# Editing a nanobody against a YcfA family protein

The target is a bacterial YcfA family protein.

Target sequence: MTKIPRVSAKDLIKFLNKRGFIFISQKGSHIKLRKLSPIKQTIIIPNHKIIRPGTLNNILKKVGITNQELIELLRN

Starting nanobody, numbered sequentially along its chain: EVQLVESGGGLVQAGGSLGLSCSASGLIFSISLMGWYRQAPGKQREFVARIFGDGEANYADTVKGRFTISRDNAKNTVYLQMNSLKPEDTAVYYCSSGSVYEPAYWGQGTLVTVSS

Folding the sequences together gives this model.
Amino acid sequence: MTKIPRVSAKDLIKFLNKRGFIFISQKGSHIKLRKLSPIKQTIIIPNHKIIRPGTLNNILKKVGITNQELIELLRN
Amino acid sequence: EVQLVESGGGLVQAGGSLGLSCSASGLIFSISLMGWYRQAPGKQREFVARIFGDGEANYADTVKGRFTISRDNAKNTVYLQMNSLKPEDTAVYYCSSGSVYEPAYWGQGTLVTVSS
Repeated sequence: MTKIPRVSAKDLIKFLNKRGFIFISQKGSHIKLRKLSPIKQTIIIPNHKIIRPGTLNNILKKVGITNQELIELLRN
Repeated sequence: EVQLVESGGGLVQAGGSLGLSCSASGLIFSISLMGWYRQAPGKQREFVARIFGDGEANYADTVKGRFTISRDNAKNTVYLQMNSLKPEDTAVYYCSSGSVYEPAYWGQGTLVTVSS
């Protein structure tokens, strides 16, 4: 099992922008993103310098992204 | 409400330079993907440049080497420096924000006319 990298909200949002997610709104420290196509999907991201590994893993599972895919995209 | 407001458009001679700016509000600018698109008369709107929150930038092949996108997170402003302008660069230039695949937010546009 590949370890989840340590990422910031900025890093994760950059990756998600490349995967079709757009900013919708912010409430407090929580940022709402939405992907409209091919299937509408809404996710919530904590605006932290380092996202806790459990939280990151849950987000990745919801969007169907492997840890390896995240690692590869962040390096490029 | 997300608002994007462009400025800096105008008339310029071929070979000249022009700088555009776009003020953004209603989004978290420092993490937002910002970009520029353009639309010439009778043509579809086309990608020009984008810049991520960390400063990484991408360009359309037609402007690479001539145009530079930059951002000032303290001023919530994105810029497009256009050098070596050609008549083919004549278009309405739009500031945008969204994703790599799909801009969701647009400015009103600013007209750039490059005369020969």

All structures and binding effects described here are computed predictions, and none has been tested in the lab.

## Step 1: G53Y

G53Y gives a better predicted binder. With no side chain, Gly53 in the binder's CDR2 only grazes the target's Lys10. Tyrosine lies against Lys10 and Lys14 and hydrogen bonds to Asp11, all on a target helix. The binder's Glu56 stops packing against Lys14 but keeps its salt bridges.

Lysine's long hydrocarbon stem is a good surface for a ring, and aspartate readily accepts a hydrogen bond, which likely explains the gain. This variant becomes the current lead.

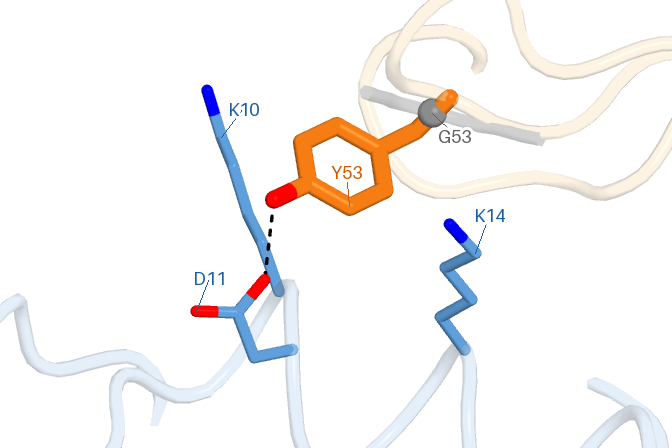
G53Y beside the target's Lys10, Asp11 and Lys14, with the old side chain in gray, the new one in orange and target residues in blue. Throughout, dashed lines are the polar contacts of just the one model drawn; the discussion ignores those that don't recur across predictions.

## Step 2: S99K

S99K probably impairs binding severely. Ser99, in the binder's CDR3, nestles against the target's Asn17 and Gly20, where the helix gives way to a loop. With lysine, the complex has no reliable predicted arrangement. A long, charged chain may not fit where serine sits so close to the target. Ser99 stays.

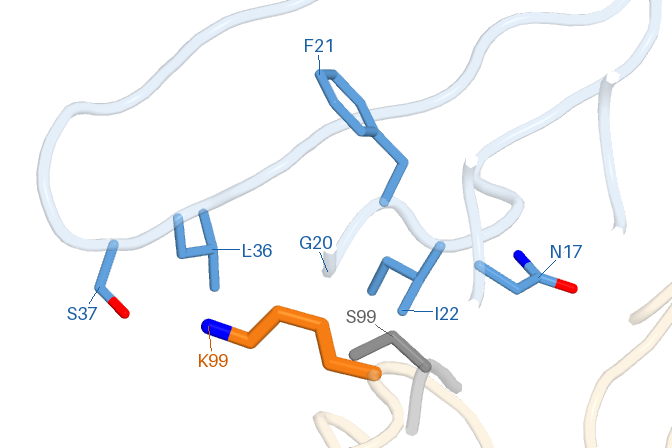
S99K with the target's Asn17, Gly20, Phe21, Ile22, Leu36 and Ser37.

## Step 3: D54Y

D54Y is classed as strongly affinity-reducing in the prediction. The binder's Asp54, in CDR2, rests against the target's Lys14 and forms a salt bridge with it. The tyrosine variant cannot be placed on the target with confidence. A ring works next door at position 53, but here it removes a negative charge that Lys14 seems to need. The edit is dropped.

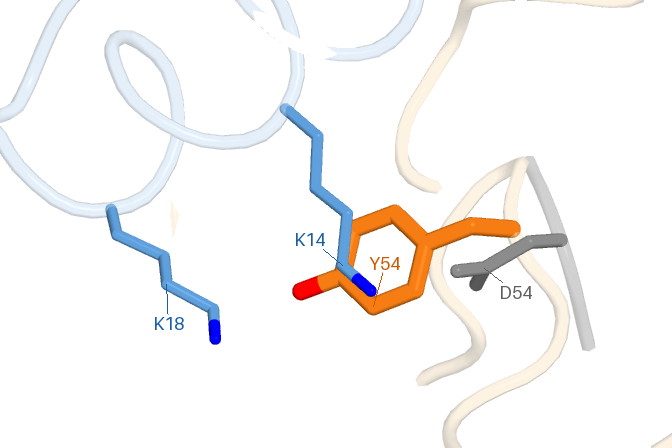
D54Y laid onto the earlier design's pose, near the target's Lys14 and Lys18.

## Step 4: G98F

Versus the current lead, G98F is predicted to bind far worse. Gly98 in the binder's CDR3 just brushes the target's Asn17, Phe21 and Ile22. Such light contact might suggest a gap to fill, yet phenylalanine leaves no dependable binding position. The space may be too tight for a ring, or the loop may rely on glycine's flexibility. Gly98 remains.

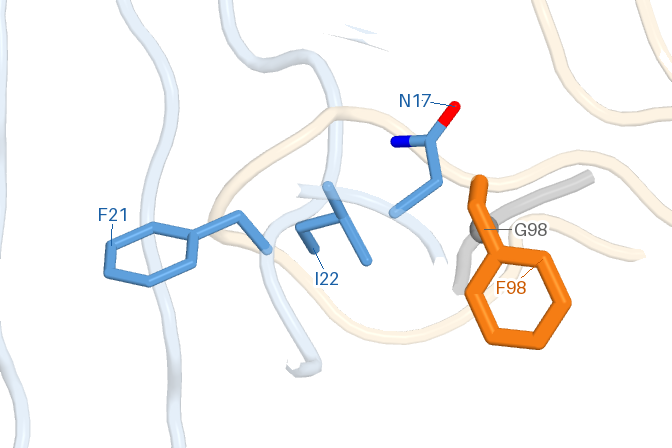
G98F superimposed on the earlier design's pose, with the target's Asn17, Phe21 and Ile22.

## Step 5: S99Y

For this binder, S99Y is expected to hinder binding greatly. A large, neutral ring replaces the serine that fits against the target's Asn17 and Gly20, and the docking becomes uncertain. Lysine and tyrosine differ chemically but both far outsize serine, which points to crowding. The current lead is unchanged.

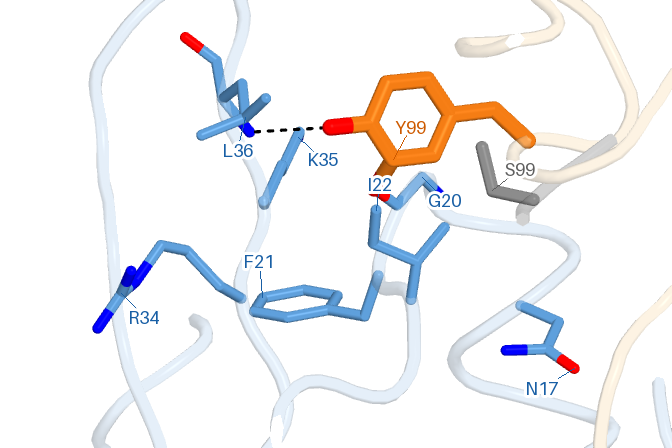
S99Y among the target's Asn17, Gly20, Phe21, Ile22, Arg34, Lys35 and Leu36.

## Step 6: F52A

Predicted binding by the F52A variant falls far behind that of the current lead. The binder's Phe52, in CDR2, lies against the target's Lys14 and Lys18, roughly a helical turn apart. Alanine's methyl group is presumably too short to cover their stems, and no convincing complex emerges. Phe52 is retained.

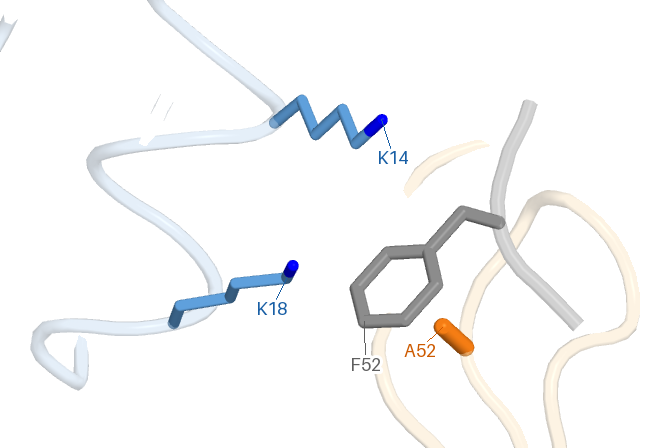
F52A next to the target's Lys14 and Lys18.

## Step 7: L33F

L33F makes a much worse predicted binder. Leu33 in the binder's CDR1 presses against the target's Asn17, and with phenylalanine the nanobody has no clear placement. Both residues are hydrophobic, so shape is the likelier problem. A longer, rigid ring may not fit around Asn17, which the binder's Ser99 and Val100 also contact. Leu33 stays.

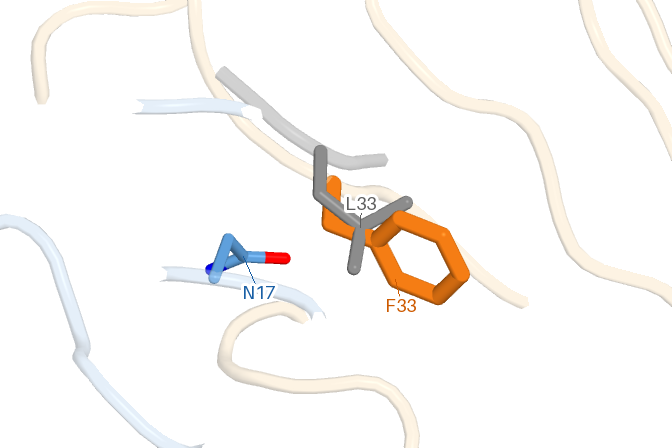
L33F beside the target's Asn17.

## Step 8: S99R

S99R probably weakens binding sharply. Serine's close fit with the target's Asn17 and Gly20 again gives way to an unreliable complex. Arginine adds positive charge near a lysine-rich helix, but neutral tyrosine also fares badly, so bulk remains the simpler explanation. The edit is not kept.

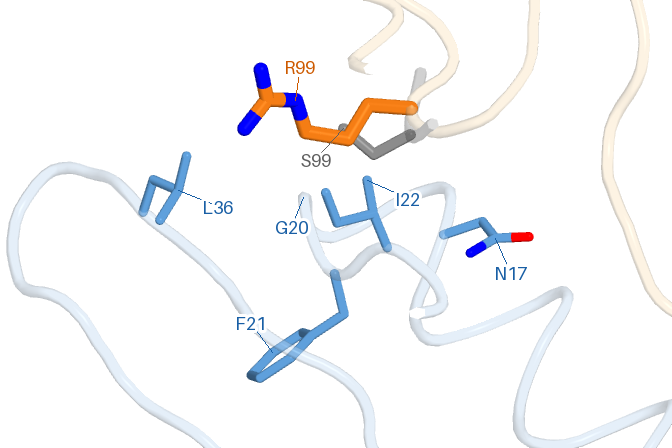
S99R with the target's Asn17, Gly20, Phe21, Ile22 and Leu36.

## Step 9: E56V

The prediction classes E56V as affinity-reducing. Glu56 in the binder's CDR2 makes salt bridges to the target's Lys14 and Lys18. Short, uncharged valine can make neither, and the variant's position on the target is uncertain. Together with D54Y, this suggests that the lysines favor acidic partners as well as rings. Glu56 remains.

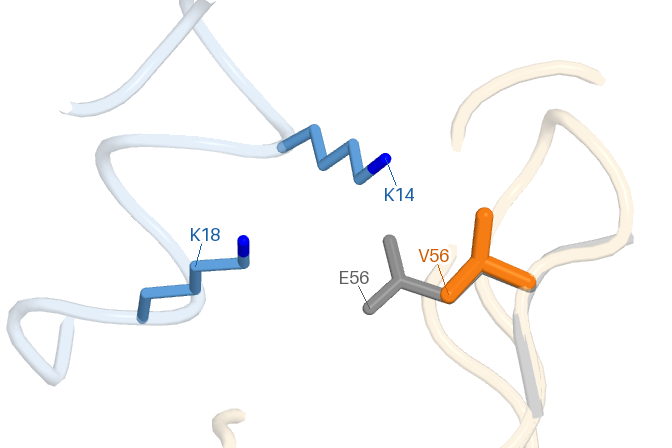
E56V near the target's Lys14 and Lys18.

## Step 10: Y53F

Compared with the current lead, Y53F is predicted to bind worse. Phenylalanine still lies against the target's Lys10 and Lys14, but it lacks the hydroxyl that hydrogen bonds to Asp11. Because the packing survives, this is a fairly clean sign that the hydrogen bond contributes. The binder keeps Tyr53.

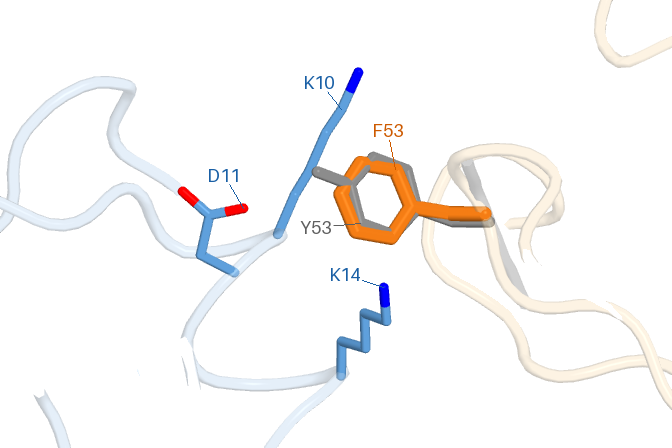
Y53F with the target's Lys10, Asp11 and Lys14.

## Step 11: P103A

P103A is expected to help this nanobody bind. Neither proline nor alanine at this CDR3 position makes lasting contact with the target, so contacts do not explain the gain. One possibility is that removing proline's backbone constraint lets the neighboring Ala104 and Tyr105 settle better against the target's Ile22 and Phe23. The current lead now carries G53Y and P103A.

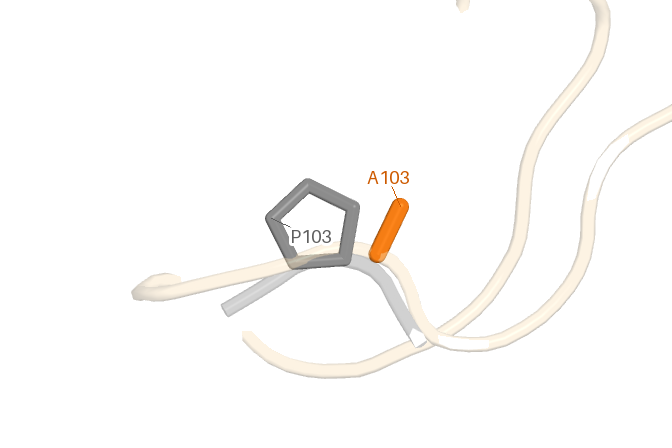
P103A, with no target residue close enough to be drawn.

## Step 12: S99V

In the prediction, binding by the S99V variant trails the current lead by a wide margin. Valine is only modestly larger than the serine touching the target's Asn17 and Gly20, yet it too yields no trustworthy complex. It branches right next to the backbone, so even this much added bulk may be excessive. Every replacement also loses serine's particular hydroxyl placement, which could matter too. Ser99 stays.

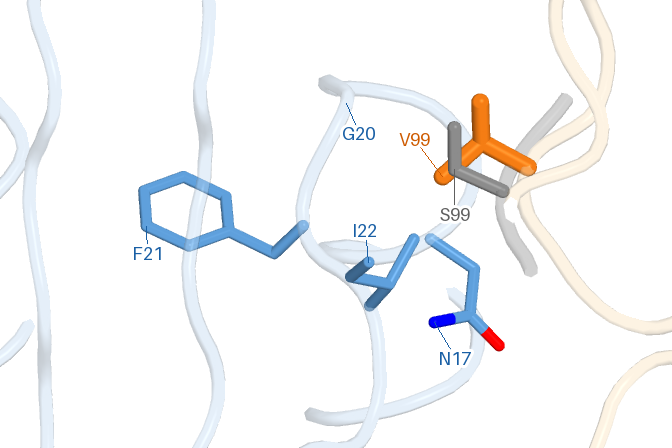
S99V against the target's Asn17, Gly20, Phe21 and Ile22.

## Step 13: Y105F

Y105F yields a worse predicted binder. Tyr105 in the binder's CDR3 hydrogen bonds to the backbone of Phe23, on a target strand. Phenylalanine loses that bond and only skims Phe23. An exposed strand edge offers polar backbone groups, so the hydroxyl is probably what holds this ring in place. Tyr105 is retained.

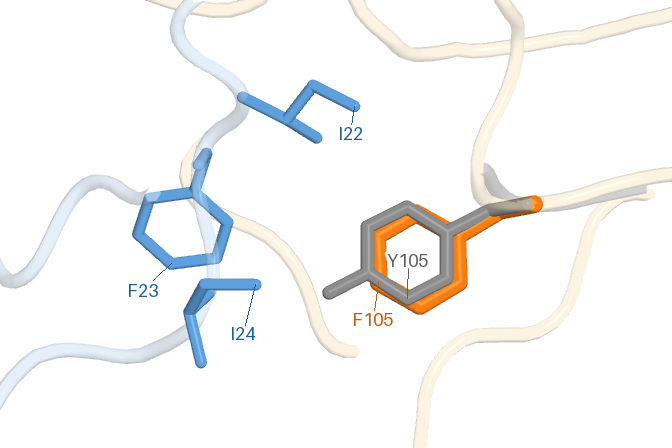
Y105F alongside the target's Ile22, Phe23 and Ile24.

## Step 14: Y53I

Y53I probably impairs binding heavily. Isoleucine cannot reproduce tyrosine's flat contact with the target's Lys10 and Lys14 or its hydrogen bond to Asp11, and the docking is no longer dependable. The earlier design docks with only glycine here, so isoleucine's branched shape may itself get in the way. The current lead stands.

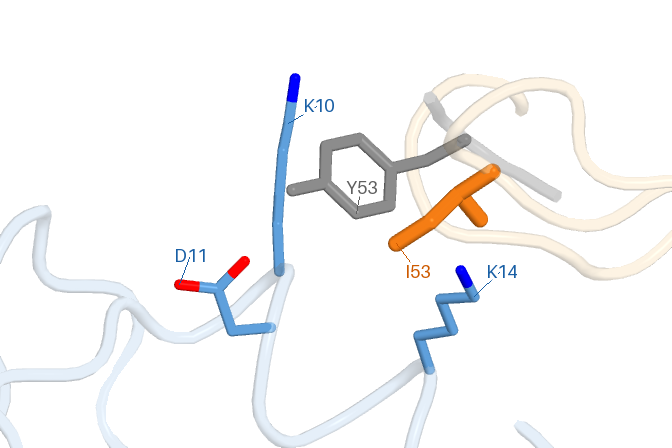
Y53I near the target's Lys10, Asp11 and Lys14.

## Step 15: Y53D

Y53D falls in the strongly affinity-reducing class, by prediction. An acid might seem a natural partner for the target's Lys10 and Lys14, but no reliable complex results. Aspartate gives up the ring's packing and replaces the hydrogen bond to the target's Asp11 with likely repulsion. The binder's nearby Asp54 and Glu56 could add to that repulsion. Tyr53 stays.

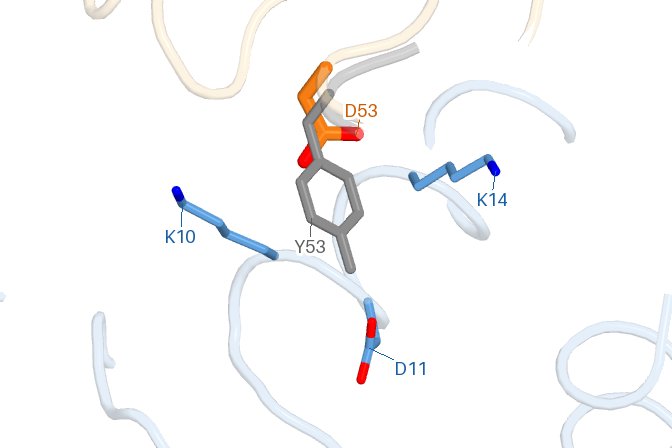
Y53D among the target's Lys10, Asp11 and Lys14.

## Step 16: Y53G

Against the current lead, Y53G is expected to bind worse. Restoring glycine removes the packing on the target's Lys10 and Lys14 and the hydrogen bond to Asp11, leaving a faint touch on Lys10. Tyrosine's advantage therefore holds with Ala103 present. Glycine costs less than isoleucine or aspartate, suggesting that an empty site is easier to tolerate than a mismatched side chain. The reversal is not kept.

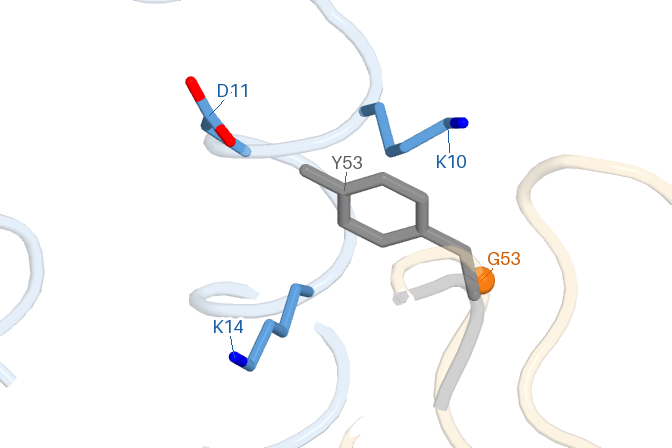
Y53G with the target's Lys10, Asp11 and Lys14.

## Step 17: I28T

For this binder, I28T is predicted to help binding. Ile28 in the binder's CDR1 packs against the target's strand residues Phe23, Gln26 and Ile31. Threonine keeps the Phe23 contact, gives up the target's Ile31 and hydrogen bonds to Gln26.

Threonine is branched like isoleucine, but pairs a methyl with a hydroxyl. That mix plausibly suits a patch where an aromatic ring sits beside a polar amide. I28T joins G53Y and P103A in the current lead.

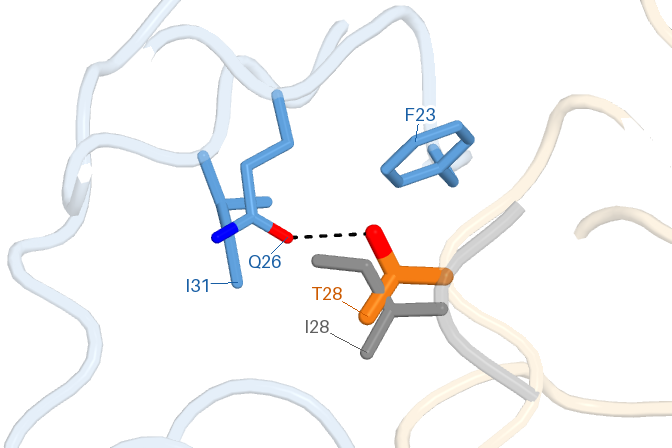
I28T beside the target's Phe23, Gln26 and Ile31.

## Step 18: Y101L

Modeled binding by the Y101L variant resembles that of the current lead. Tyr101 in the binder's CDR3 rests on the target's Arg19 and Gly20 at the end of the helix, while leucine contacts only Gly20. The Arg19 contact apparently adds little, or leucine compensates in a way the contacts do not show. With no clear gain, Tyr101 stays.

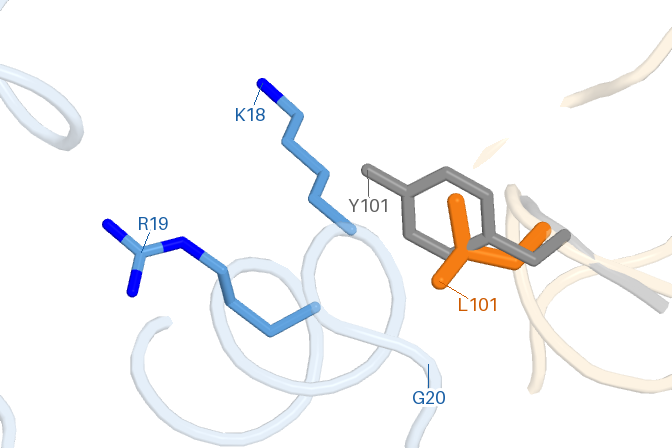
Y101L near the target's Lys18, Arg19 and Gly20.

## Step 19: I31W

I31W makes a far worse predicted binder. The binder's Ile31, in CDR1, packs against the target's Lys10, Ile13 and Ile31, spanning helix and strand. Tryptophan keeps those contacts and also reaches the target's Gln26 and Asn47, so lost contacts do not explain the result. The large ring may strain the fit or crowd polar groups, and touching more of the target need not mean fitting it better. The edit is dropped.

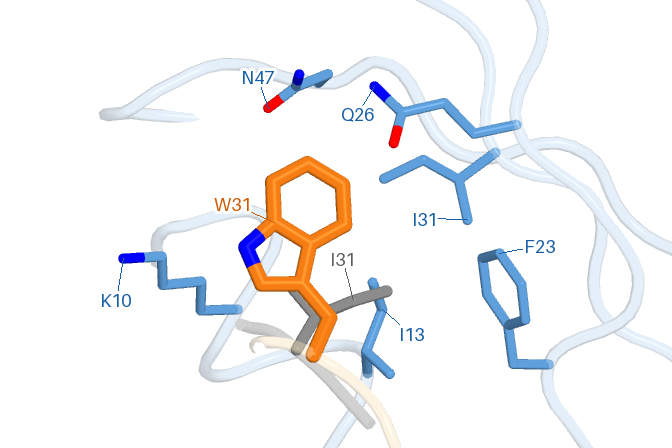
The binder's I31W with the target's Lys10, Ile13, Phe23, Gln26, Ile31 and Asn47.

## The resulting design: I28T, G53Y and P103A

The best design overall carries I28T, G53Y and P103A. It is predicted to bind far better than the starting nanobody, though its modeled interface is only moderately certain.

Final sequence: EVQLVESGGGLVQAGGSLGLSCSASGLTFSISLMGWYRQAPGKQREFVARIFYDGEANYADTVKGRFTISRDNAKNTVYLQMNSLKPEDTAVYYCSSGSVYEAAYWGQGTLVTVSS

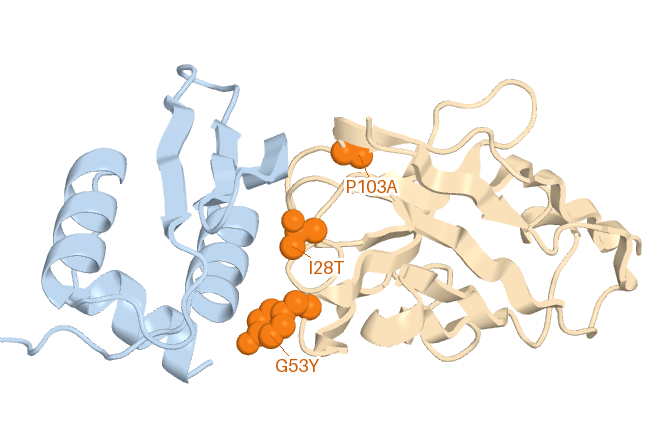
The whole final complex, with the target in pale blue, the binder in pale orange and the side chains that differ from the start as orange spheres.

## What this target wants from a binder

Along the target's lysine-rich helix, the predictions favor rings and acids together in CDR2. The binder's Phe52 covers Lys14 and Lys18, while Asp54 pairs with Lys14 and Glu56 with both lysines. Position 53 does best with tyrosine, which packs on Lys10 and Lys14 and hydrogen bonds to Asp11.

Around the target's Asn17 and Gly20, they favor keeping a close fit through the binder's Leu33, Gly98 and Ser99. The binder's Val100 adds a backbone hydrogen bond to Asn17, though it is never edited. On the target's strands, well-placed hydroxyls are preferred, with the binder's Thr28 meeting Gln26 and its Tyr105 meeting the backbone of Phe23. Elsewhere in the binder, position 31 favors isoleucine over tryptophan, 101 accepts tyrosine or leucine, and 103 prefers alanine to proline without steady target contact.

The predictions argue against adding bulk at binder positions 31, 33, 98 and 99, removing the rings at 52 and 53, neutralizing the acids at 54 and 56, or stripping the hydroxyl from Tyr53 or Tyr105.